Scientist: The target is the putative esterase PA0474 from Pseudomonas aeruginosa: MMNVPEGFQPLFRSSPLLDLLGPFFCRQDAQRQLVVALRIDEKHCNHGGTAHGGLLSTLADVGLGYAMAFSREPPQPMVTVGLRLDFCGVARVGDWLEVHTRVDKLGQRMAFASARLHSGERLVASASGVFHLP

The starting design is a 94-residue minibinder: SYFDDFSKLTPEELDENFRAALYFAESLIEKGTLSKLDEESQDDLRDYLLHAGVYYRDRGLEGSPTGKRVVNALRKLFPDNPNVKKLAADAVGQ

The predicted pose of the binder on its target:
Amino acid sequence: MMNVPEGFQPLFRSSPLLDLLGPFFCRQDAQRQLVVALRIDEKHCNHGGTAHGGLLSTLADVGLGYAMAFSREPPQPMVTVGLRLDFCGVARVGDWLEVHTRVDKLGQRMAFASARLHSGERLVASASGVFHLP
Amino acid sequence: SYFDDFSKLTPEELDENFRAALYFAESLIEKGTLSKLDEESQDDLRDYLLHAGVYYRDRGLEGSPTGKRVVNALRKLFPDNPNVKKLAADAVGQ
Repeated sequence: MMNVPEGFQPLFRSSPLLDLLGPFFCRQDAQRQLVVALRIDEKHCNHGGTAHGGLLSTLADVGLGYAMAFSREPPQPMVTVGLRLDFCGVARVGDWLEVHTRVDKLGQRMAFASARLHSGERLVASASGVFHLP
Repeated sequence: SYFDDFSKLTPEELDENFRAALYFAESLIEKGTLSKLDEESQDDLRDYLLHAGVYYRDRGLEGSPTGKRVVNALRKLFPDNPNVKKLAADAVGQ
């Protein structure tokens, strides 16, 4: 049985890619911002046993995308225009990785947001994104 | 709504706050593609960079690496905007 930290529930949306990489989990933080999470498994890792940078980028994009979508009432899907990551640490099999986001600016047609990917207190990556509203 | 109180950010978090917009703006400059954005997107980008530029200037940080990048991006993308002209003129004194 997967060990899922208190407060997390399965991510309420899926796609073929998310199903392949999942299961993903989510909760709200104290600021009601969505936190997306994933337990790192062998399928996420390169040959050296650390999570692939592309997997971390996908996790960041998912976390930022949902955070942005739920910044509005009613929620609005947004399209990623740009995504940049700085890889600050490694993630290994068994690590519980959380994406914590901040909406930096919510404009009429564009939004700018930031994320930090953490395992516990350890920063694994920082991310920034540019999004369009449809 | 969204975070707009920069006084609560560490210096590192402050620079990270504007990184996405700066990278996007600098890509538009390099490729010459600002006009491919609709007007509302151009307005959103301009207004956010102006907010950043004013913030850095008011804190005496217009000479910082990020402060300089903000003013440079504004000057190149929106040279005719009155607030951009004023901000760029203030920055020359540094």

How does it sit?

Colleague: Every structure and outcome here is computed from models of the interface, not measured. Two binder helices lie across the target's strands and an adjoining loop. The binder's A21, L45 and Y48 gather around target F112, its F24 and S41 meet target M110, and its D44 hydrogen-bonds to the target backbone from Q108 to M110.

Scientist: Does binding get worse or better with Y to R at binder position 48?

Colleague: Most likely neither. Arginine keeps tyrosine's contacts with target D104, K105 and F112 and adds a hydrogen bond to the D104 backbone, but polar contacts disappear elsewhere. The start remains the parent, the design we build on.

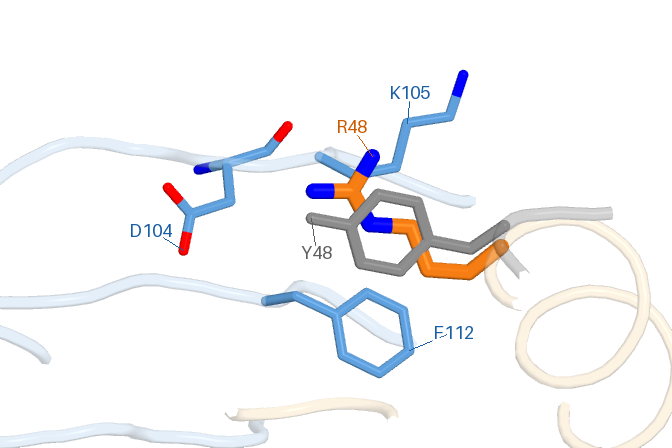
Y to R at position 48, with the old side chain gray, the new one orange, and target D104, K105 and F112 blue. Throughout, dashed lines are the polar contacts of just the one model drawn; the discussion ignores those that don't recur across predictions.

Scientist: Would D to S at position 4, E to N at 16 and Y to D at 23 help or hurt?

Colleague: Help greatly, the predictions say, making this mutant the parent. Binder Y23 rested against target R84, whereas D23 forms a salt bridge with it. Binder N16 gives up a salt bridge to target R116, and S4 grazes target V103. The new charge pairing plausibly helps, but the pose shifts and no replacement is isolated.

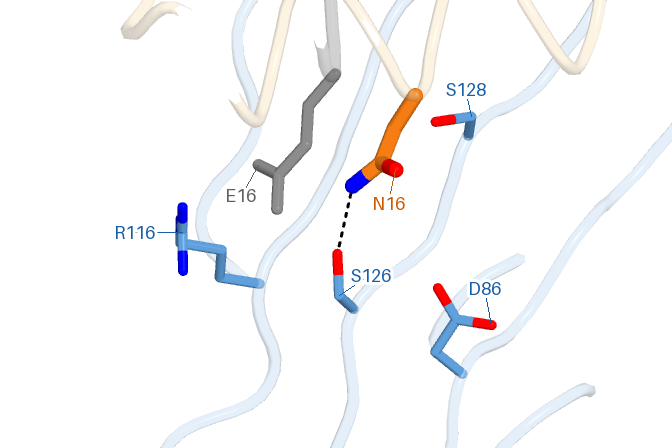
E to N at position 16, beside target D86, R116, S126 and S128.

Scientist: Is it a worse binder after N to H at position 17, F to M at 24 and L to N at 45?

Colleague: Yes, it is predicted to bind far worse. In the parent, these positions touch target S114 and S128, V81 and M110, and F112, respectively. The mutant has no reliable placement, so I can only suspect that polar asparagine suits the target's F112 ring poorly.

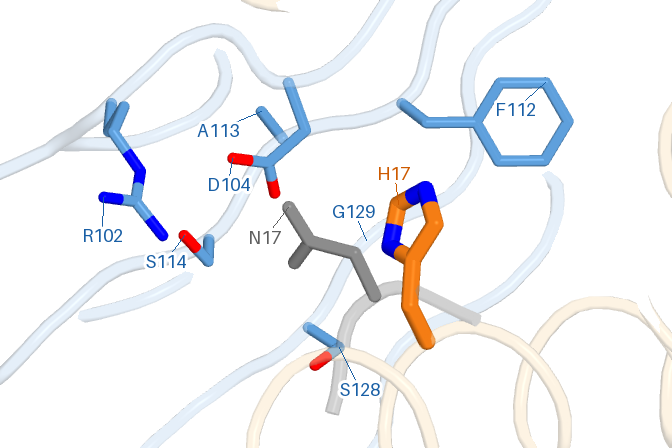
N to H at position 17, with target D104, S114 and S128.

Scientist: Is E to D at position 13, with N to H at 17 and R to W at 19, an upgrade?

Colleague: No, probably a downgrade in the models. Binder D13 keeps the salt bridge to target R116, and W19 still lies against target R84. Binder H17 trades a hydrogen bond with target S128 for bonds to D104 and S114, while binder L9 loses its packing. No single cause stands out.

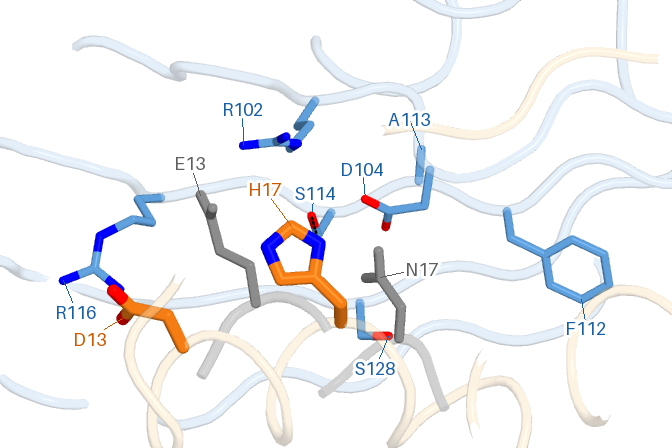
N to H at position 17 and E to D at 13, near target D104, S114 and R116.

Scientist: Would S to Y at position 4 compromise the hold?

Colleague: Unlikely; the predicted hold stays about the same. Serine only brushed target V103, while tyrosine hydrogen-bonds with target K105 and, backbone to backbone, D104. The binder's S1 and Y2 lose contacts, perhaps cancelling the gain.

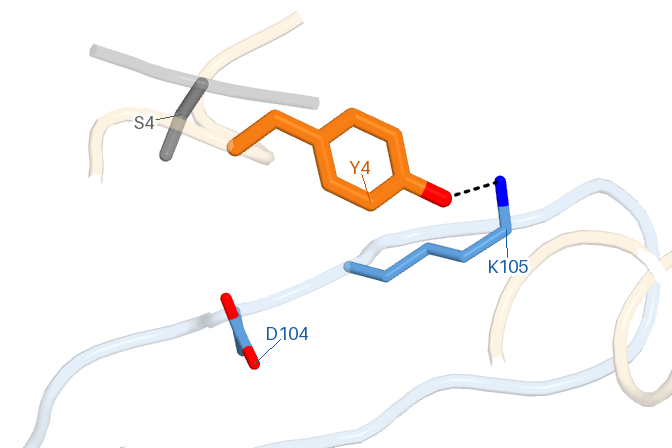
S to Y at position 4 near target D104 and K105, with the old binder laid onto the new pose.

Scientist: Is binding worse or better with S to W at position 1, A to Q at 20 and D to Q at 23?

Colleague: Far worse, by prediction. Binder position 1 leaves target K105 for a patch around Q28, L34 and F70, and position 20 moves from target R84 and S128 to G82 and V130. Neutral Q23 cannot keep the salt bridge to target R84. That loss or the bulk at 20 could be responsible.

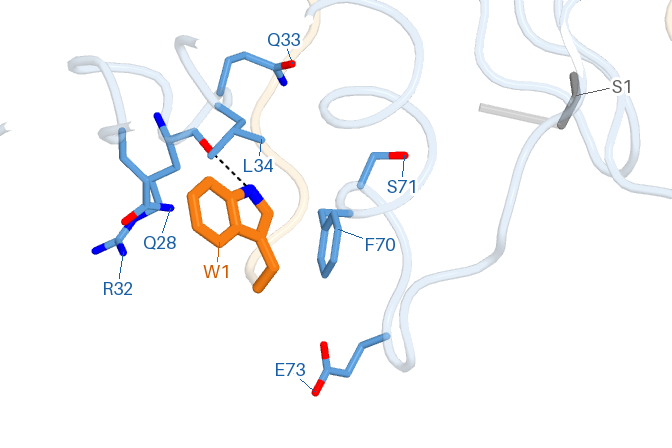
S to W at position 1 near target Q28, L34 and F70, with the old binder laid onto the new pose.

Scientist: Would R to D at position 19, E to W at 40 and H to N at 51 help or hurt?

Colleague: Neither, really, as modelled. Binder position 19 swaps one like-charged neighbour, target R84, for another, D86. Binder W40 keeps target R109 but loses Q108, and position 51 had hardly any contact to lose.

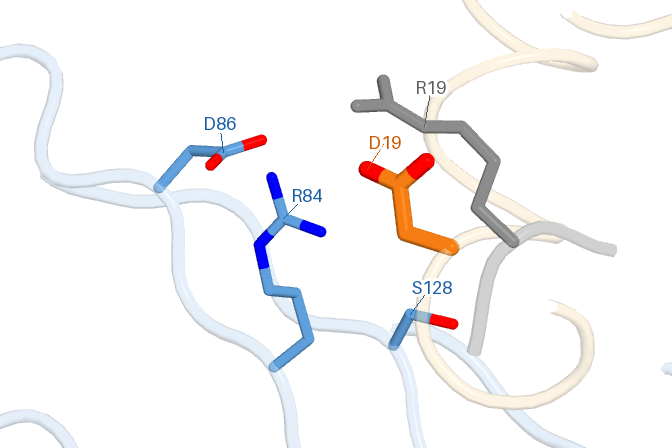
R to D at position 19, beside target R84, D86 and S128.

Scientist: Does it bind worse than the parent after Y to N at position 2?

Colleague: No, it is expected to bind better, and becomes the parent. Tyrosine's packing and backbone bond with target L106 give way to glancing contacts with D104 and K105. The benefit may lie elsewhere: binder S4 and F6 gain packing, and binder R19 forms a salt bridge with target D86.

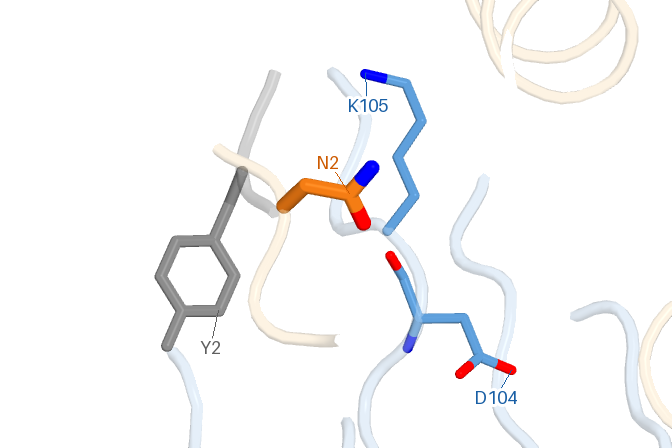
Y to N at position 2 near target D104 and K105, with the old binder laid onto the new pose.

Scientist: Is D to Q at position 5, with F to L at 6 and N to Q at 17, an upgrade?

Colleague: No, more of a predicted sidegrade. Binder position 5 still skims target R102, and L6 lets go of target D104. Binder Q17 exchanges target S114 and R116 for R102 and D104, apparently an even trade overall.

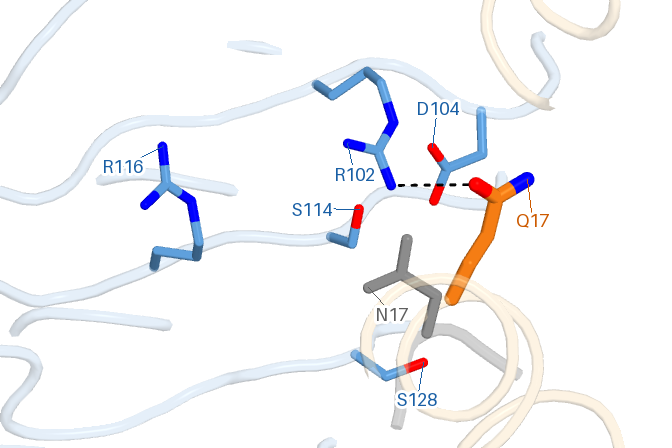
N to Q at position 17, among target R102, D104, S114 and R116.

Scientist: Would R to A at position 19 loosen the hold?

Colleague: Unlikely; the computed hold hardly changes. Alanine gives up the salt bridge to target D86 but also removes a positive charge beside target R84, and the effects may cancel. The parent stays.

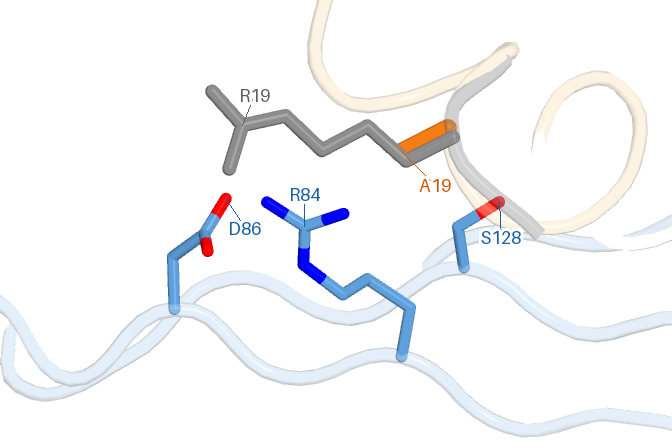
R to A at position 19, beside target R84, D86 and S128.

Scientist: Does binding get worse or better with N to Y at position 2, R to A at 19 and L to H at 50?

Colleague: Better, the models suggest, so all three carry forward. Binder Y2 regains target L106, A19 again sheds arginine's mixed charge contacts, and position 50 makes no lasting target contact either way. Since alanine alone was neutral and asparagine earlier beat tyrosine, the contacts don't explain this gain.

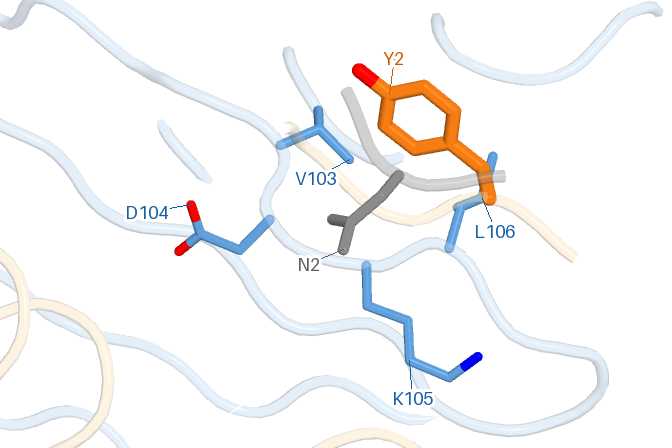
N to Y at position 2, along target V103 to L106.

Scientist: Would Y to F at position 48 help or hurt?

Colleague: Neither, by prediction. Both rings rest on target D104, K105 and F112, suggesting that the hydroxyl is dispensable. The parent keeps tyrosine.

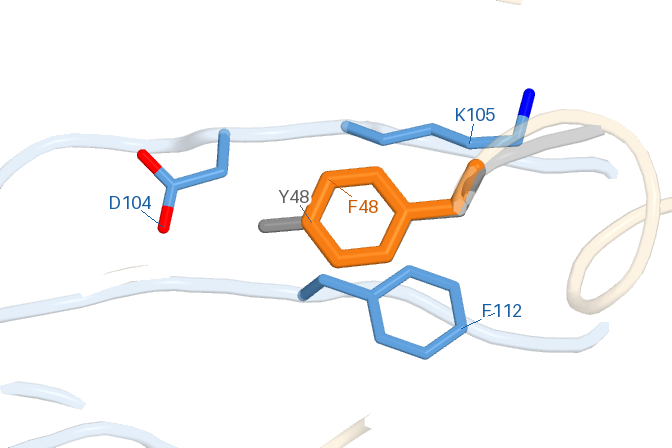
Y to F at position 48, against target D104, K105 and F112.

Scientist: Is it a worse binder after F to L at position 18?

Colleague: No, its predicted binding improves, and this mutant becomes the parent. Both residues merely graze target S128, so direct contact offers no explanation. Leucine favors helices and might help the first helix settle.

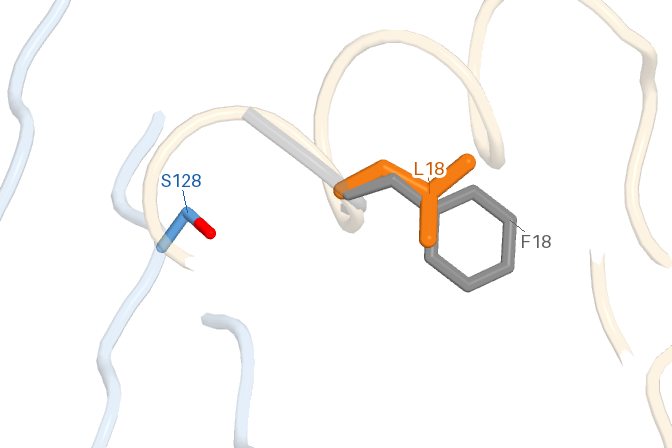
F to L at position 18, near target S128.

Scientist: Is Y to S at position 2 an upgrade?

Colleague: No, a sidegrade in the models, so tyrosine stays. Serine loses the packing against target V103 and L106 but keeps the backbone bond to L106, which needs no ring.

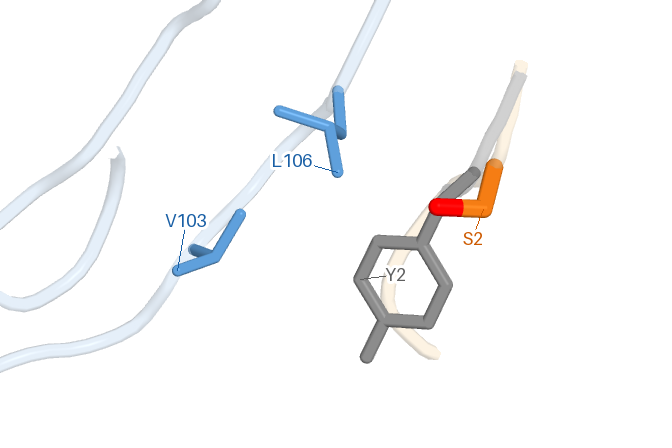
Y to S at position 2, beside target V103 and L106.

Scientist: Would A to Q at position 19, S to W at 41 and D to Y at 44 compromise the hold?

Colleague: Yes, severely, according to the predictions, and no dependable pose emerges. The parent's A19 touches target R84, its S41 sits against target M110, and its D44 bonds to the target backbone from Q108 to M110. Large rings may crowd that loop and break those bonds, though the replacements aren't separated here.

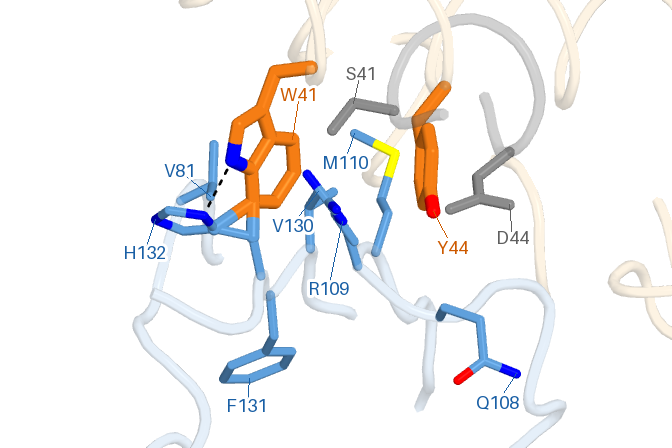
D to Y at position 44 and S to W at 41, with target Q108, R109 and M110.

Scientist: Is binding worse or better with Y to S at position 2, A to L at 21 and Y to F at 48?

Colleague: Far worse, as computed. Binder L21 still meets target F112, but binder L45 loses that contact. The other replacements were each about neutral alone, so I suspect that leucine crowds a space suited to alanine, although it isn't tested by itself.

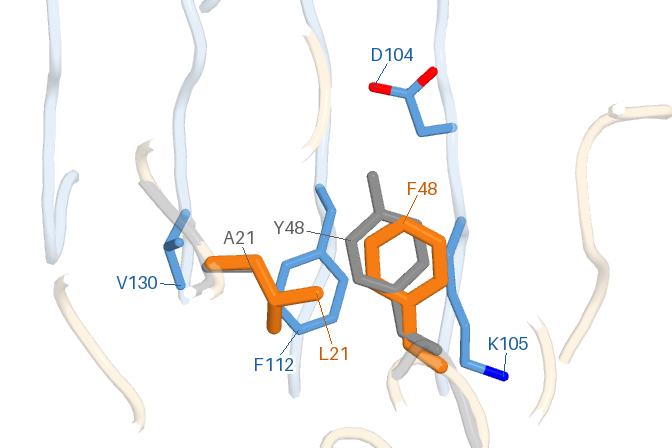
Y to F at position 48 and A to L at 21, near target D104, K105, F112 and V130.

Scientist: Would S to W at position 41 alone help or hurt?

Colleague: Hurt badly, the models indicate. Serine touched target M110; tryptophan also reaches V81 and R109 and hydrogen-bonds to H132. Yet binder D38 loses its salt bridge to target R109, and binder E13 and N17 lose hydrogen bonds to target R116. The bulky ring may lever the binder out of position.

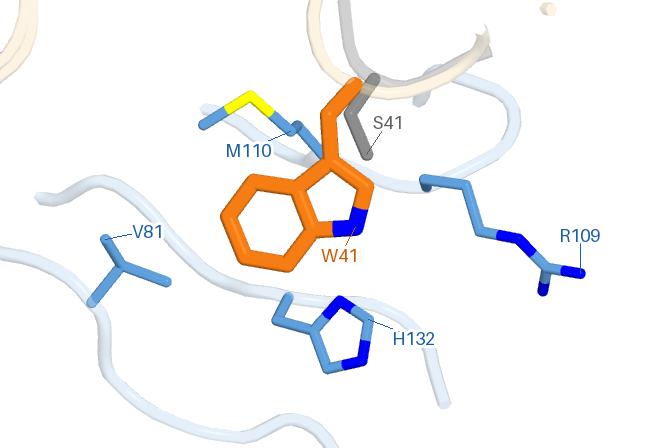
S to W at position 41, among target V81, R109, M110 and H132.

Scientist: Which design comes out best overall?

Colleague: The parent that gained L18, predicted to bind far better than the start: SYFSDFSKLTPEELDNNLAAALDFAESLIEKGTLSKLDEESQDDLRDYLHHAGVYYRDRGLEGSPTGKRVVNALRKLFPDNPNVKKLAADAVGQ

It differs from the start by carrying S4, N16, L18, A19, D23 and H50.

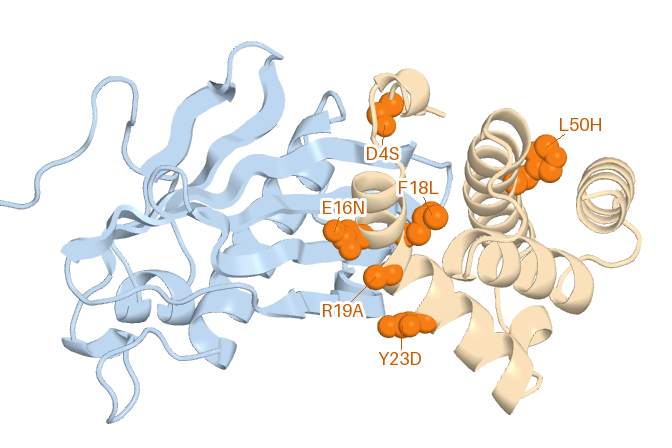
The final complex, with the target pale blue, the binder pale orange and side chains that differ from the start as orange spheres.

Scientist: So what does this target want from a binder?

Colleague: The predictions favor a close hydrophobic fit, with binder A21, L45 and Y48 around target F112, and binder F24 over target V81, M110 and V130. Position 48 also accepts phenylalanine or arginine. Around that core, they favor binder aspartates: D23 for target R84, D38 for target R109, and D44 for the target's loop backbone. Binder N17 supplies hydrogen bonds to target S114 and R116, while positions 2 and 4 pair with the target's backbone and tolerate different side chains.

The main thing to avoid is bulk where the helices lie close to the target, most clearly at binder position 41, probably at 21 and possibly at 20. Mutants that replace D23, D44, or F24 and L45 together also fare badly, though always alongside other replacements. Extra contacts from a large side chain appear to be worth little if they unseat the rest of the interface.